Side-chain replacements in an antibody against a RelE/ParE family toxin

The starting design is an antibody Fv modelled against a type II toxin-antitoxin system RelE/ParE family toxin from Myxococcia. No binding has been measured, and every structure and outcome here is a computed prediction.

Target: MTRYRILPPAKEELRNASRWYEEQREGLGHVLLDEFEERLGLALEQPQAGTIVGVTARGLPIRRHRLRRFARYSILMFVDEDGTPTVLAFSHSSRDPEHWKDRIR

Starting design: VH: QVQLQESGPGLVKPSETLSLTCTVSGYLLSHFSYWGWIRQPPGKGLEWIGSIDNKGNTVYNPSLKTRVTISVDTSKNQFSLKLSSVTAADTAVYYCARIRVLSPDDYGDPIGYFEIWGQGTMVTVSS VL: QSALTQPPSASGSPGQSVTISCTGTSSDVGRYPEVSWYQQHPGKAPKLMIYENSYRESGVPDRFSGSKSGNTASLTVSGLQAEDEADYYCSSVDSNFRFVFGGGTKLTVL

A model of the two together, with the target as the first chain:
Amino acid sequence: MTRYRILPPAKEELRNASRWYEEQREGLGHVLLDEFEERLGLALEQPQAGTIVGVTARGLPIRRHRLRRFARYSILMFVDEDGTPTVLAFSHSSRDPEHWKDRIR
Amino acid sequence: QVQLQESGPGLVKPSETLSLTCTVSGYLLSHFSYWGWIRQPPGKGLEWIGSIDNKGNTVYNPSLKTRVTISVDTSKNQFSLKLSSVTAADTAVYYCARIRVLSPDDYGDPIGYFEIWGQGTMVTVSS
Amino acid sequence: QSALTQPPSASGSPGQSVTISCTGTSSDVGRYPEVSWYQQHPGKAPKLMIYENSYRESGVPDRFSGSKSGNTASLTVSGLQAEDEADYYCSSVDSNFRFVFGGGTKLTVL
């Protein structure tokens, strides 16, 4: 089966967003999760896509992939040295644009 | 709104191959996704048969592995089940389902559950 | 034999609480870290109720709750109602993406 990593703070951000949209309308949290997986899949197929917003301590590019329907959210990820994609943030545009930088190693 | 619909023959003769298709609407199977087949003999519990991802990678229940083939057809947005050499023990309701999978951080242990189910289709194995 | 063991039945009166257990074998501690729960009414497909041990699925009443302690997951139904009479299954997945279901629990509302 295909695998990816999601850091605990990023997983919590995704869950919080999904829960918030579910409270706005039944089923909308599931739509958010579907778009997250769609965007993640596209990012894995197109490794040069996405805006570079930083680098890891080992120089790996960290790329931002904006959601389409939920355009205030972005996936921040890098491809780890073992080839495994790692999601380090699911970031809302209202947050400090650098809120995730203490997660880099 | 993801929806799943099972289709296929409701009657299969012993020793033949059971063949079912699950049609997915509301999500493209070419995208990152996981899908499963589950069965339930009359009056009995649920049994996971196997799973497939959008790339065609499969995992099968070891008890069925020698007889099971699951495949995906992204052009039709369908995935399918074939179970060979059936007997009366294979009589069951067959469900397809969307699997939501999240890999845990650094552990490699997946988190997985059957988020959305089809309505199920009864398959009877009889002469 | 399923790697997840459930009691075959449980019962309670309307308004009471019932807890259904889902226990891995003692040699499997940590093998199934996350449990999901499914409700199935007669003739119907299973419906996801709880995922990742304790999170309620969309549209599930808050009287359904899940927890896990050690090798045992629990589904608690509080304020029991007639429509809660159904079969309940737990499920999990291992590090090789192999899924397992518990044997199921028939919940009767008295």

H: and L: mark the binder's heavy and light chains, numbered sequentially along each, and unprefixed residues are the target's. CDR-H3 reaches from an acidic helix face at Asp34 and Glu37 to the strand around Tyr4. CDR-H1 lies against the same helix, CDR-L2 meets Lys11, Arg15, Glu22 and His30, and both chains touch Met1.

The first variant pairs H:Ser103Asp with H:Gly108Leu in CDR-H3. The serine hydrogen-bonds to the Tyr4 backbone, and the glycine grazes Arg3. Should these replacements be adopted, the target is predicted to be held far more weakly. No reliable pose emerges. A charge beside the target backbone or added bulk in the loop could be responsible.

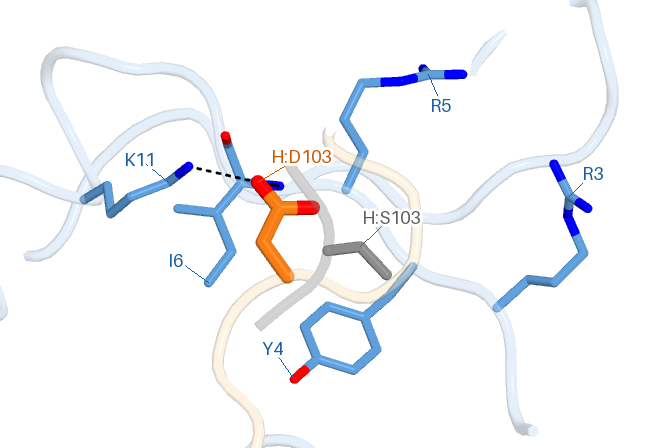
H:Ser103Asp near target Arg3, Tyr4, Arg5, Ile6 and Lys11, with the old side chain gray, the new one orange and target residues blue. Here and below, any dashes link polar atoms that lie close in one sampled model; the text goes by what most predictions agree on, which may be fewer bonds.

H:Arg98Thr and H:Arg100Lys change two CDR-H3 arginines that each form salt bridges with Asp34 and Glu37; H:Arg100 also rests against Leu33. The modelled interaction loses much of its strength against the starting design. The binder finds no dependable placement, suggesting that one lysine cannot stand in for two broad guanidinium groups.

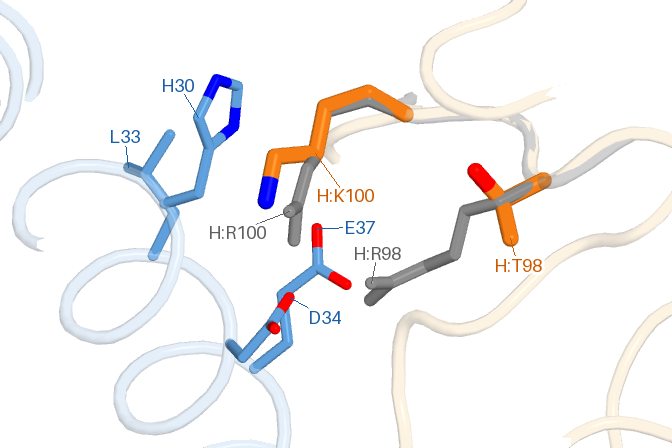
H:Arg98Thr and H:Arg100Lys, overlaid on the earlier pose, near target His30, Leu33, Asp34 and Glu37.

H:Tyr34Asn replaces a CDR-H1 ring lying against Met1, while H:Arg98Glu changes a partner of Asp34 and Glu37. Modelling suggests that the binder loses a great deal of affinity. Its position becomes uncertain. Glutamate would probably repel the two acids, though the missing ring may also matter.

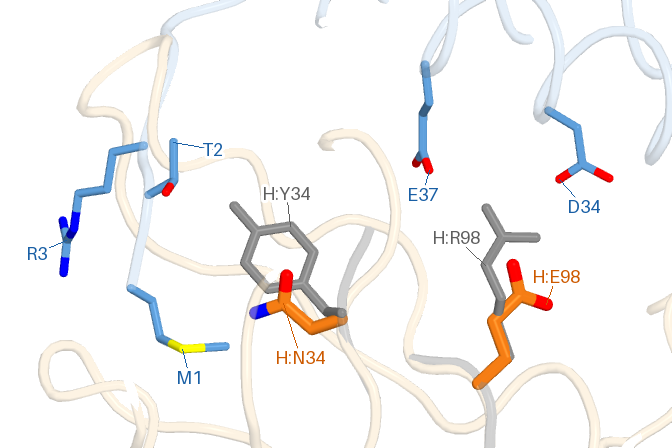
H:Tyr34Asn and H:Arg98Glu, overlaid on the earlier pose, near target Met1, Thr2, Arg3, Asp34 and Glu37.

H:Arg100Tyr, at the other arginine bridging those acids, comes with L:Glu57Pro, at a CDR-L2 residue hydrogen-bonded to His30. The pair is predicted to be strongly affinity-reducing. The model settles on no trustworthy pose. Tyrosine cannot form salt bridges and proline has no polar side chain, so either could contribute.

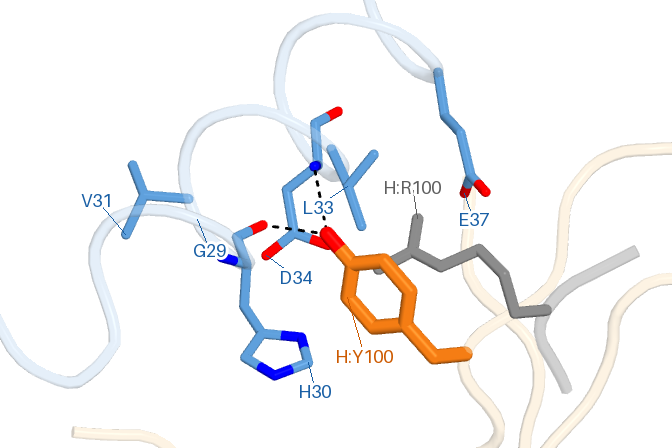
H:Arg100Tyr beside target His30, Leu33, Asp34 and Glu37.

H:Phe32Leu alters a CDR-H1 residue nestled among Thr2, Tyr4, Glu37, Gly41 and Leu44. With this replacement, the target is expected to be held far more tightly. Leucine keeps Thr2, Glu37 and Gly41, adds Leu40, and gives up Tyr4 and Leu44. The smaller, branched side chain may fit the helix surface at Gly41 better than a flat ring. This variant becomes the best design so far.

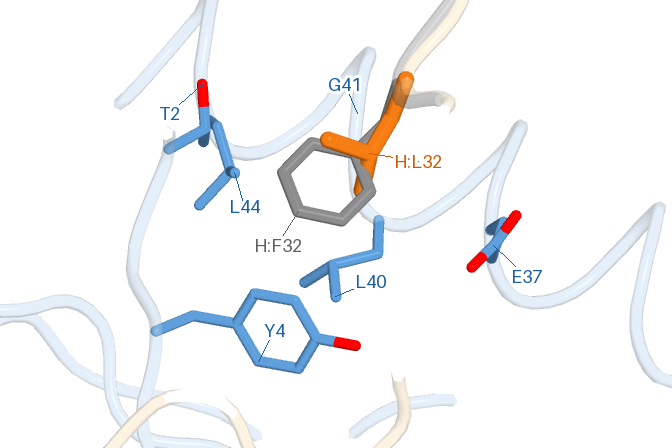
H:Phe32Leu among target Thr2, Tyr4, Glu37, Leu40, Gly41 and Leu44.

L:Phe97Tyr adds a hydroxyl to a CDR-L3 ring now touching Met1 and Arg3. The predicted interaction loses strength against the best design so far. Both contacts persist and H:Ser103 comes to rest on Tyr4, so the contacts do not explain the loss. Phenylalanine stays.

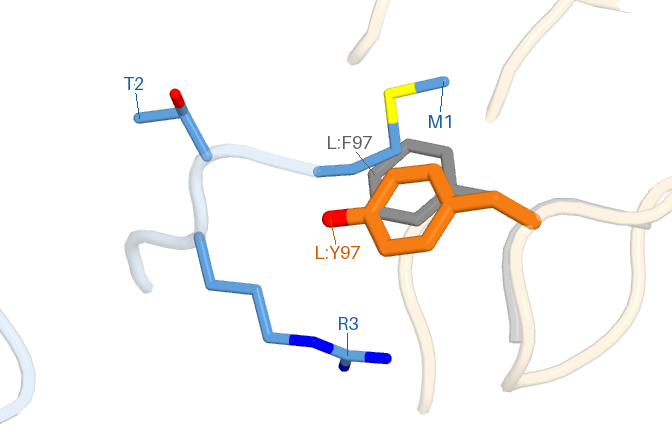
L:Phe97Tyr beside target Met1, Thr2 and Arg3.

H:Ile52Thr changes a CDR-H2 residue that brushes Met1, and H:Ser103Gly removes a side chain that now only skims Lys11. Modelling suggests that the binder gains affinity. Threonine still just reaches Met1, while glycine hydrogen-bonds to Tyr4 through its backbone. Glycine may let the loop settle against the strand, but its share cannot be separated from threonine's. Both are carried forward.

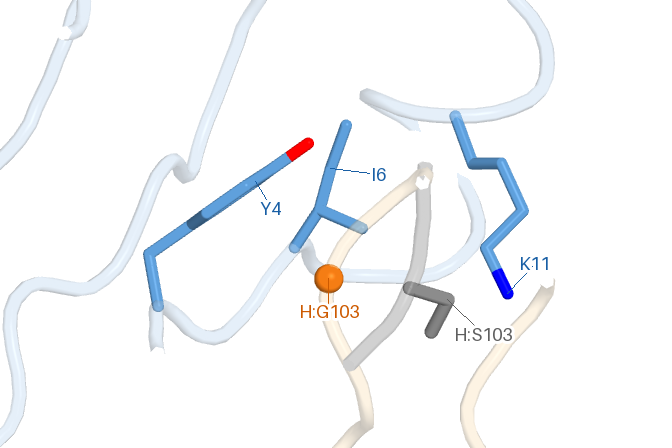
H:Ser103Gly near target Tyr4, Ile6 and Lys11.

H:Arg98Asn, at the salt bridges to Asp34 and Glu37, is combined with L:Phe97Ile, against Met1 and Arg3. The computed effect is strongly affinity-reducing. Isoleucine keeps both neighbours, whereas asparagine makes no lasting contact. The lost charge pairing is the likelier cause, although neither replacement is tested alone.

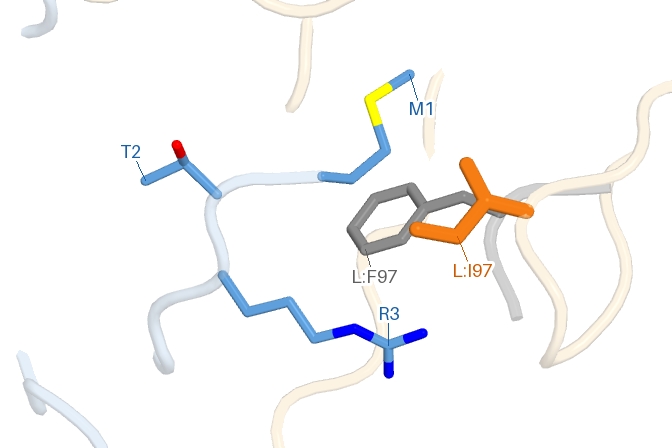
L:Phe97Ile beside target Met1, Thr2 and Arg3.

L:Ser95Ala changes a CDR-L3 residue whose backbone hydrogen-bonds to Arg3. If it is adopted, the target is predicted to be held about equally tightly. Alanine makes the same bond, which presumably needs no side-chain hydroxyl. The best design so far is unchanged.

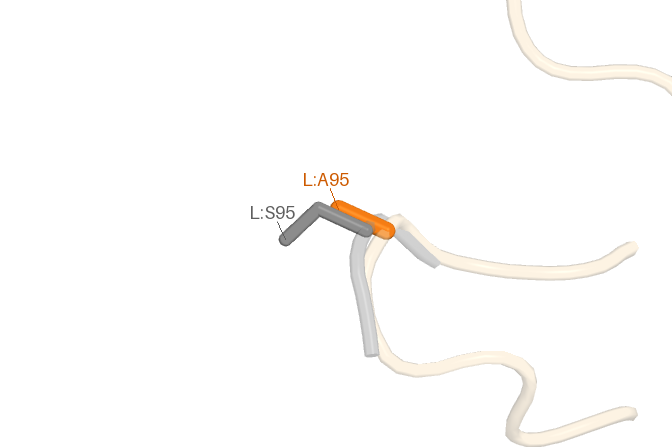
L:Ser95Ala, with no target residue close enough to be drawn.

H:Asp105Thr alters a CDR-H3 residue at the edge of Arg5, and L:Tyr55Phe a CDR-L2 ring that lies on Arg15 and hydrogen-bonds to it. The modelled interaction roughly keeps the strength of the best design so far. Threonine meets Pro8, and phenylalanine stays on Arg15 without the hydrogen bond. The effects may be small or may cancel, and neither replacement is kept.

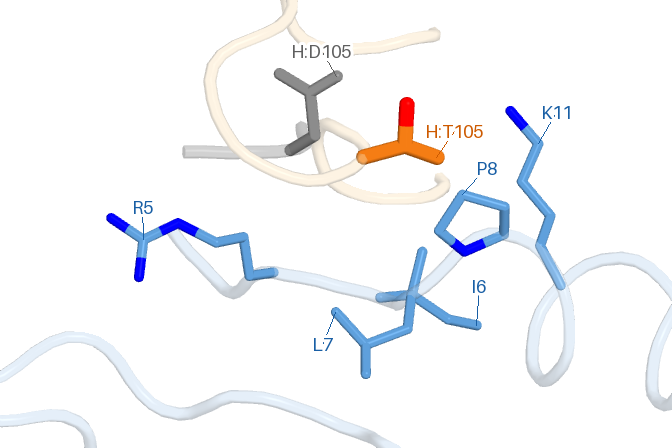
H:Asp105Thr near target Arg5, Ile6, Leu7, Pro8 and Lys11.

L:Asn96Lys replaces a CDR-L3 residue in glancing contact with Arg3. Modelling suggests that the binder retains about the same affinity. Lysine is just as peripheral, probably leaving its charge in solvent, and is not carried forward.

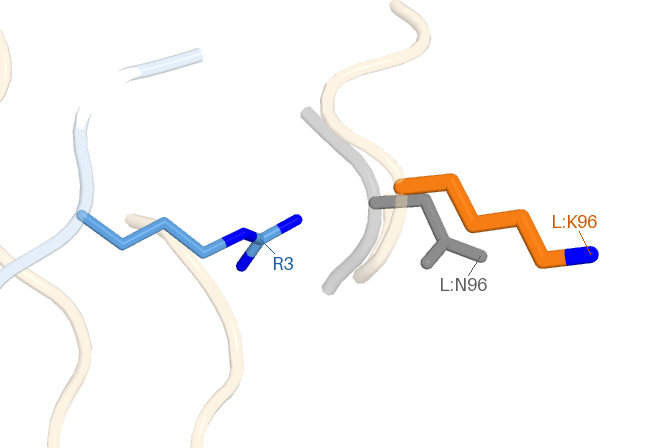
L:Asn96Lys near target Arg3.

H:Arg100Tyr returns with L:Tyr51Glu, at a framework position without steady target contact. The arginine bridges Asp34 and Glu37, lies on Leu33 and now hydrogen-bonds to its backbone. This pair is predicted to be strongly affinity-reducing. No convincing pose remains. Both variants carrying H:Arg100Tyr behave alike, which points to the arginine without clearing the accompanying replacements.

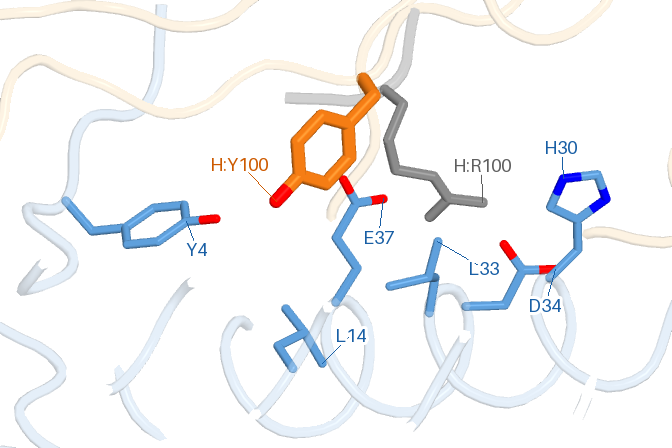
H:Arg100Tyr, overlaid on the earlier pose, near target Tyr4, Leu14, His30, Leu33, Asp34 and Glu37.

H:Asp53Arg reverses the charge of a CDR-H2 residue that touches Met1 and hydrogen-bonds to Thr2, including its backbone. Should it be adopted, the target is expected to be held far more weakly. The binder takes a different pose, with the new arginine paired to Asp34. A long, positive side chain apparently cannot replace aspartate as a compact hydrogen-bond acceptor at Thr2.

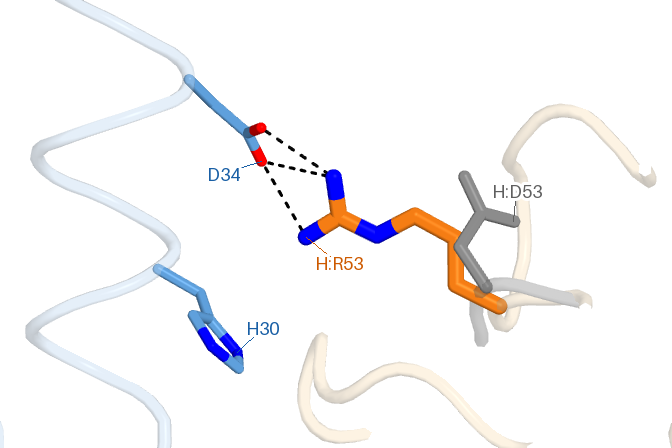
H:Asp53Arg near target His30 and Asp34, with the old binder overlaid on the new pose.

H:Leu102Ile and H:Pro104Tyr change CDR-H3, where the leucine rests on Lys11 and the proline lightly touches Tyr4, Arg5 and Ile6. The predicted interaction gains strength over the best design so far. Isoleucine meets Leu14, while tyrosine lies against Arg3 and Tyr4 and makes backbone-to-backbone hydrogen bonds with Tyr4 and Ile6. L:Glu34 gains a salt bridge to Lys11. In exchange, H:Leu32 leaves Leu40, and the backbone bonds from H:Val101 to Tyr4 and L:Ser95 to Arg3 disappear. Replacing proline frees a backbone NH, plausibly allowing strand-like pairing, though isoleucine may share the credit. Both are kept.

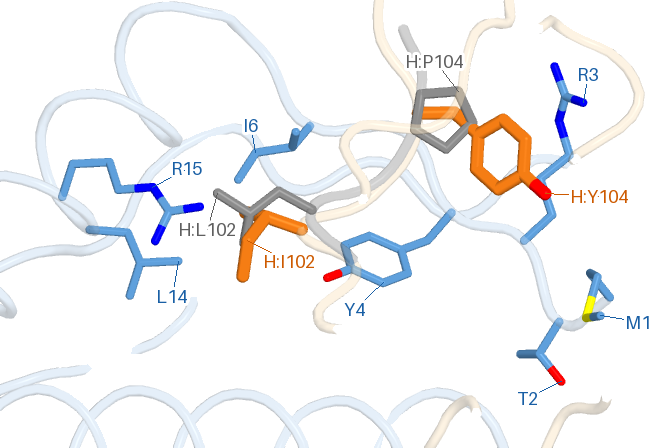
H:Leu102Ile and H:Pro104Tyr near target Arg3, Tyr4, Ile6, Leu14 and Arg15.

The best design overall carries H:Phe32Leu, H:Ile52Thr, H:Leu102Ile, H:Ser103Gly and H:Pro104Tyr. It has a confidently modelled interface and is predicted to bind far better than the start.

Final design: VH: QVQLQESGPGLVKPSETLSLTCTVSGYLLSHLSYWGWIRQPPGKGLEWIGSTDNKGNTVYNPSLKTRVTISVDTSKNQFSLKLSSVTAADTAVYYCARIRVIGYDDYGDPIGYFEIWGQGTMVTVSS VL: QSALTQPPSASGSPGQSVTISCTGTSSDVGRYPEVSWYQQHPGKAPKLMIYENSYRESGVPDRFSGSKSGNTASLTVSGLQAEDEADYYCSSVDSNFRFVFGGGTKLTVL

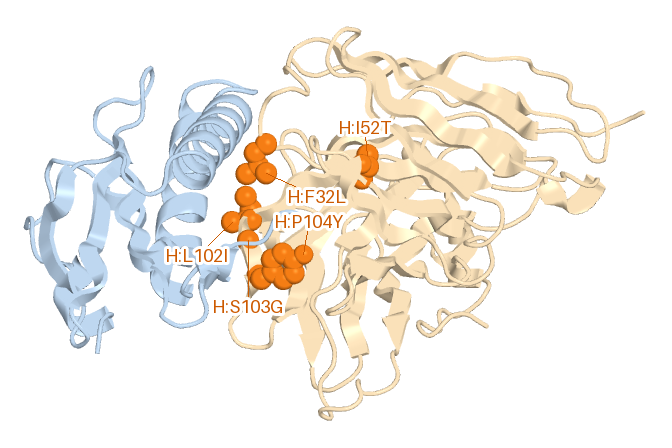
The final complex, with the target pale blue, the binder pale orange and side chains differing from the start as orange spheres.

The predictions favor arginines at H:98 and H:100 facing Asp34 and Glu37, although these were only ever replaced alongside another change. They favor leucine over phenylalanine at H:32 against Gly41, a short acidic side chain at H:53 for Thr2, and phenylalanine over tyrosine at L:97 on Met1. Along the Tyr4 strand, the preferred loop has isoleucine, glycine and tyrosine at H:102 to H:104, offering hydrophobic contact to Leu14 and an available backbone to Tyr4 and Ile6. L:Glu34 and L:Glu52 complement Lys11 and Arg15, though neither was varied, while L:95 and L:96 tolerate the replacements tried. The predictions argue against removing positive charge from opposite the acidic helix, placing arginine at H:53, or combining aspartate at H:103 with leucine at H:108.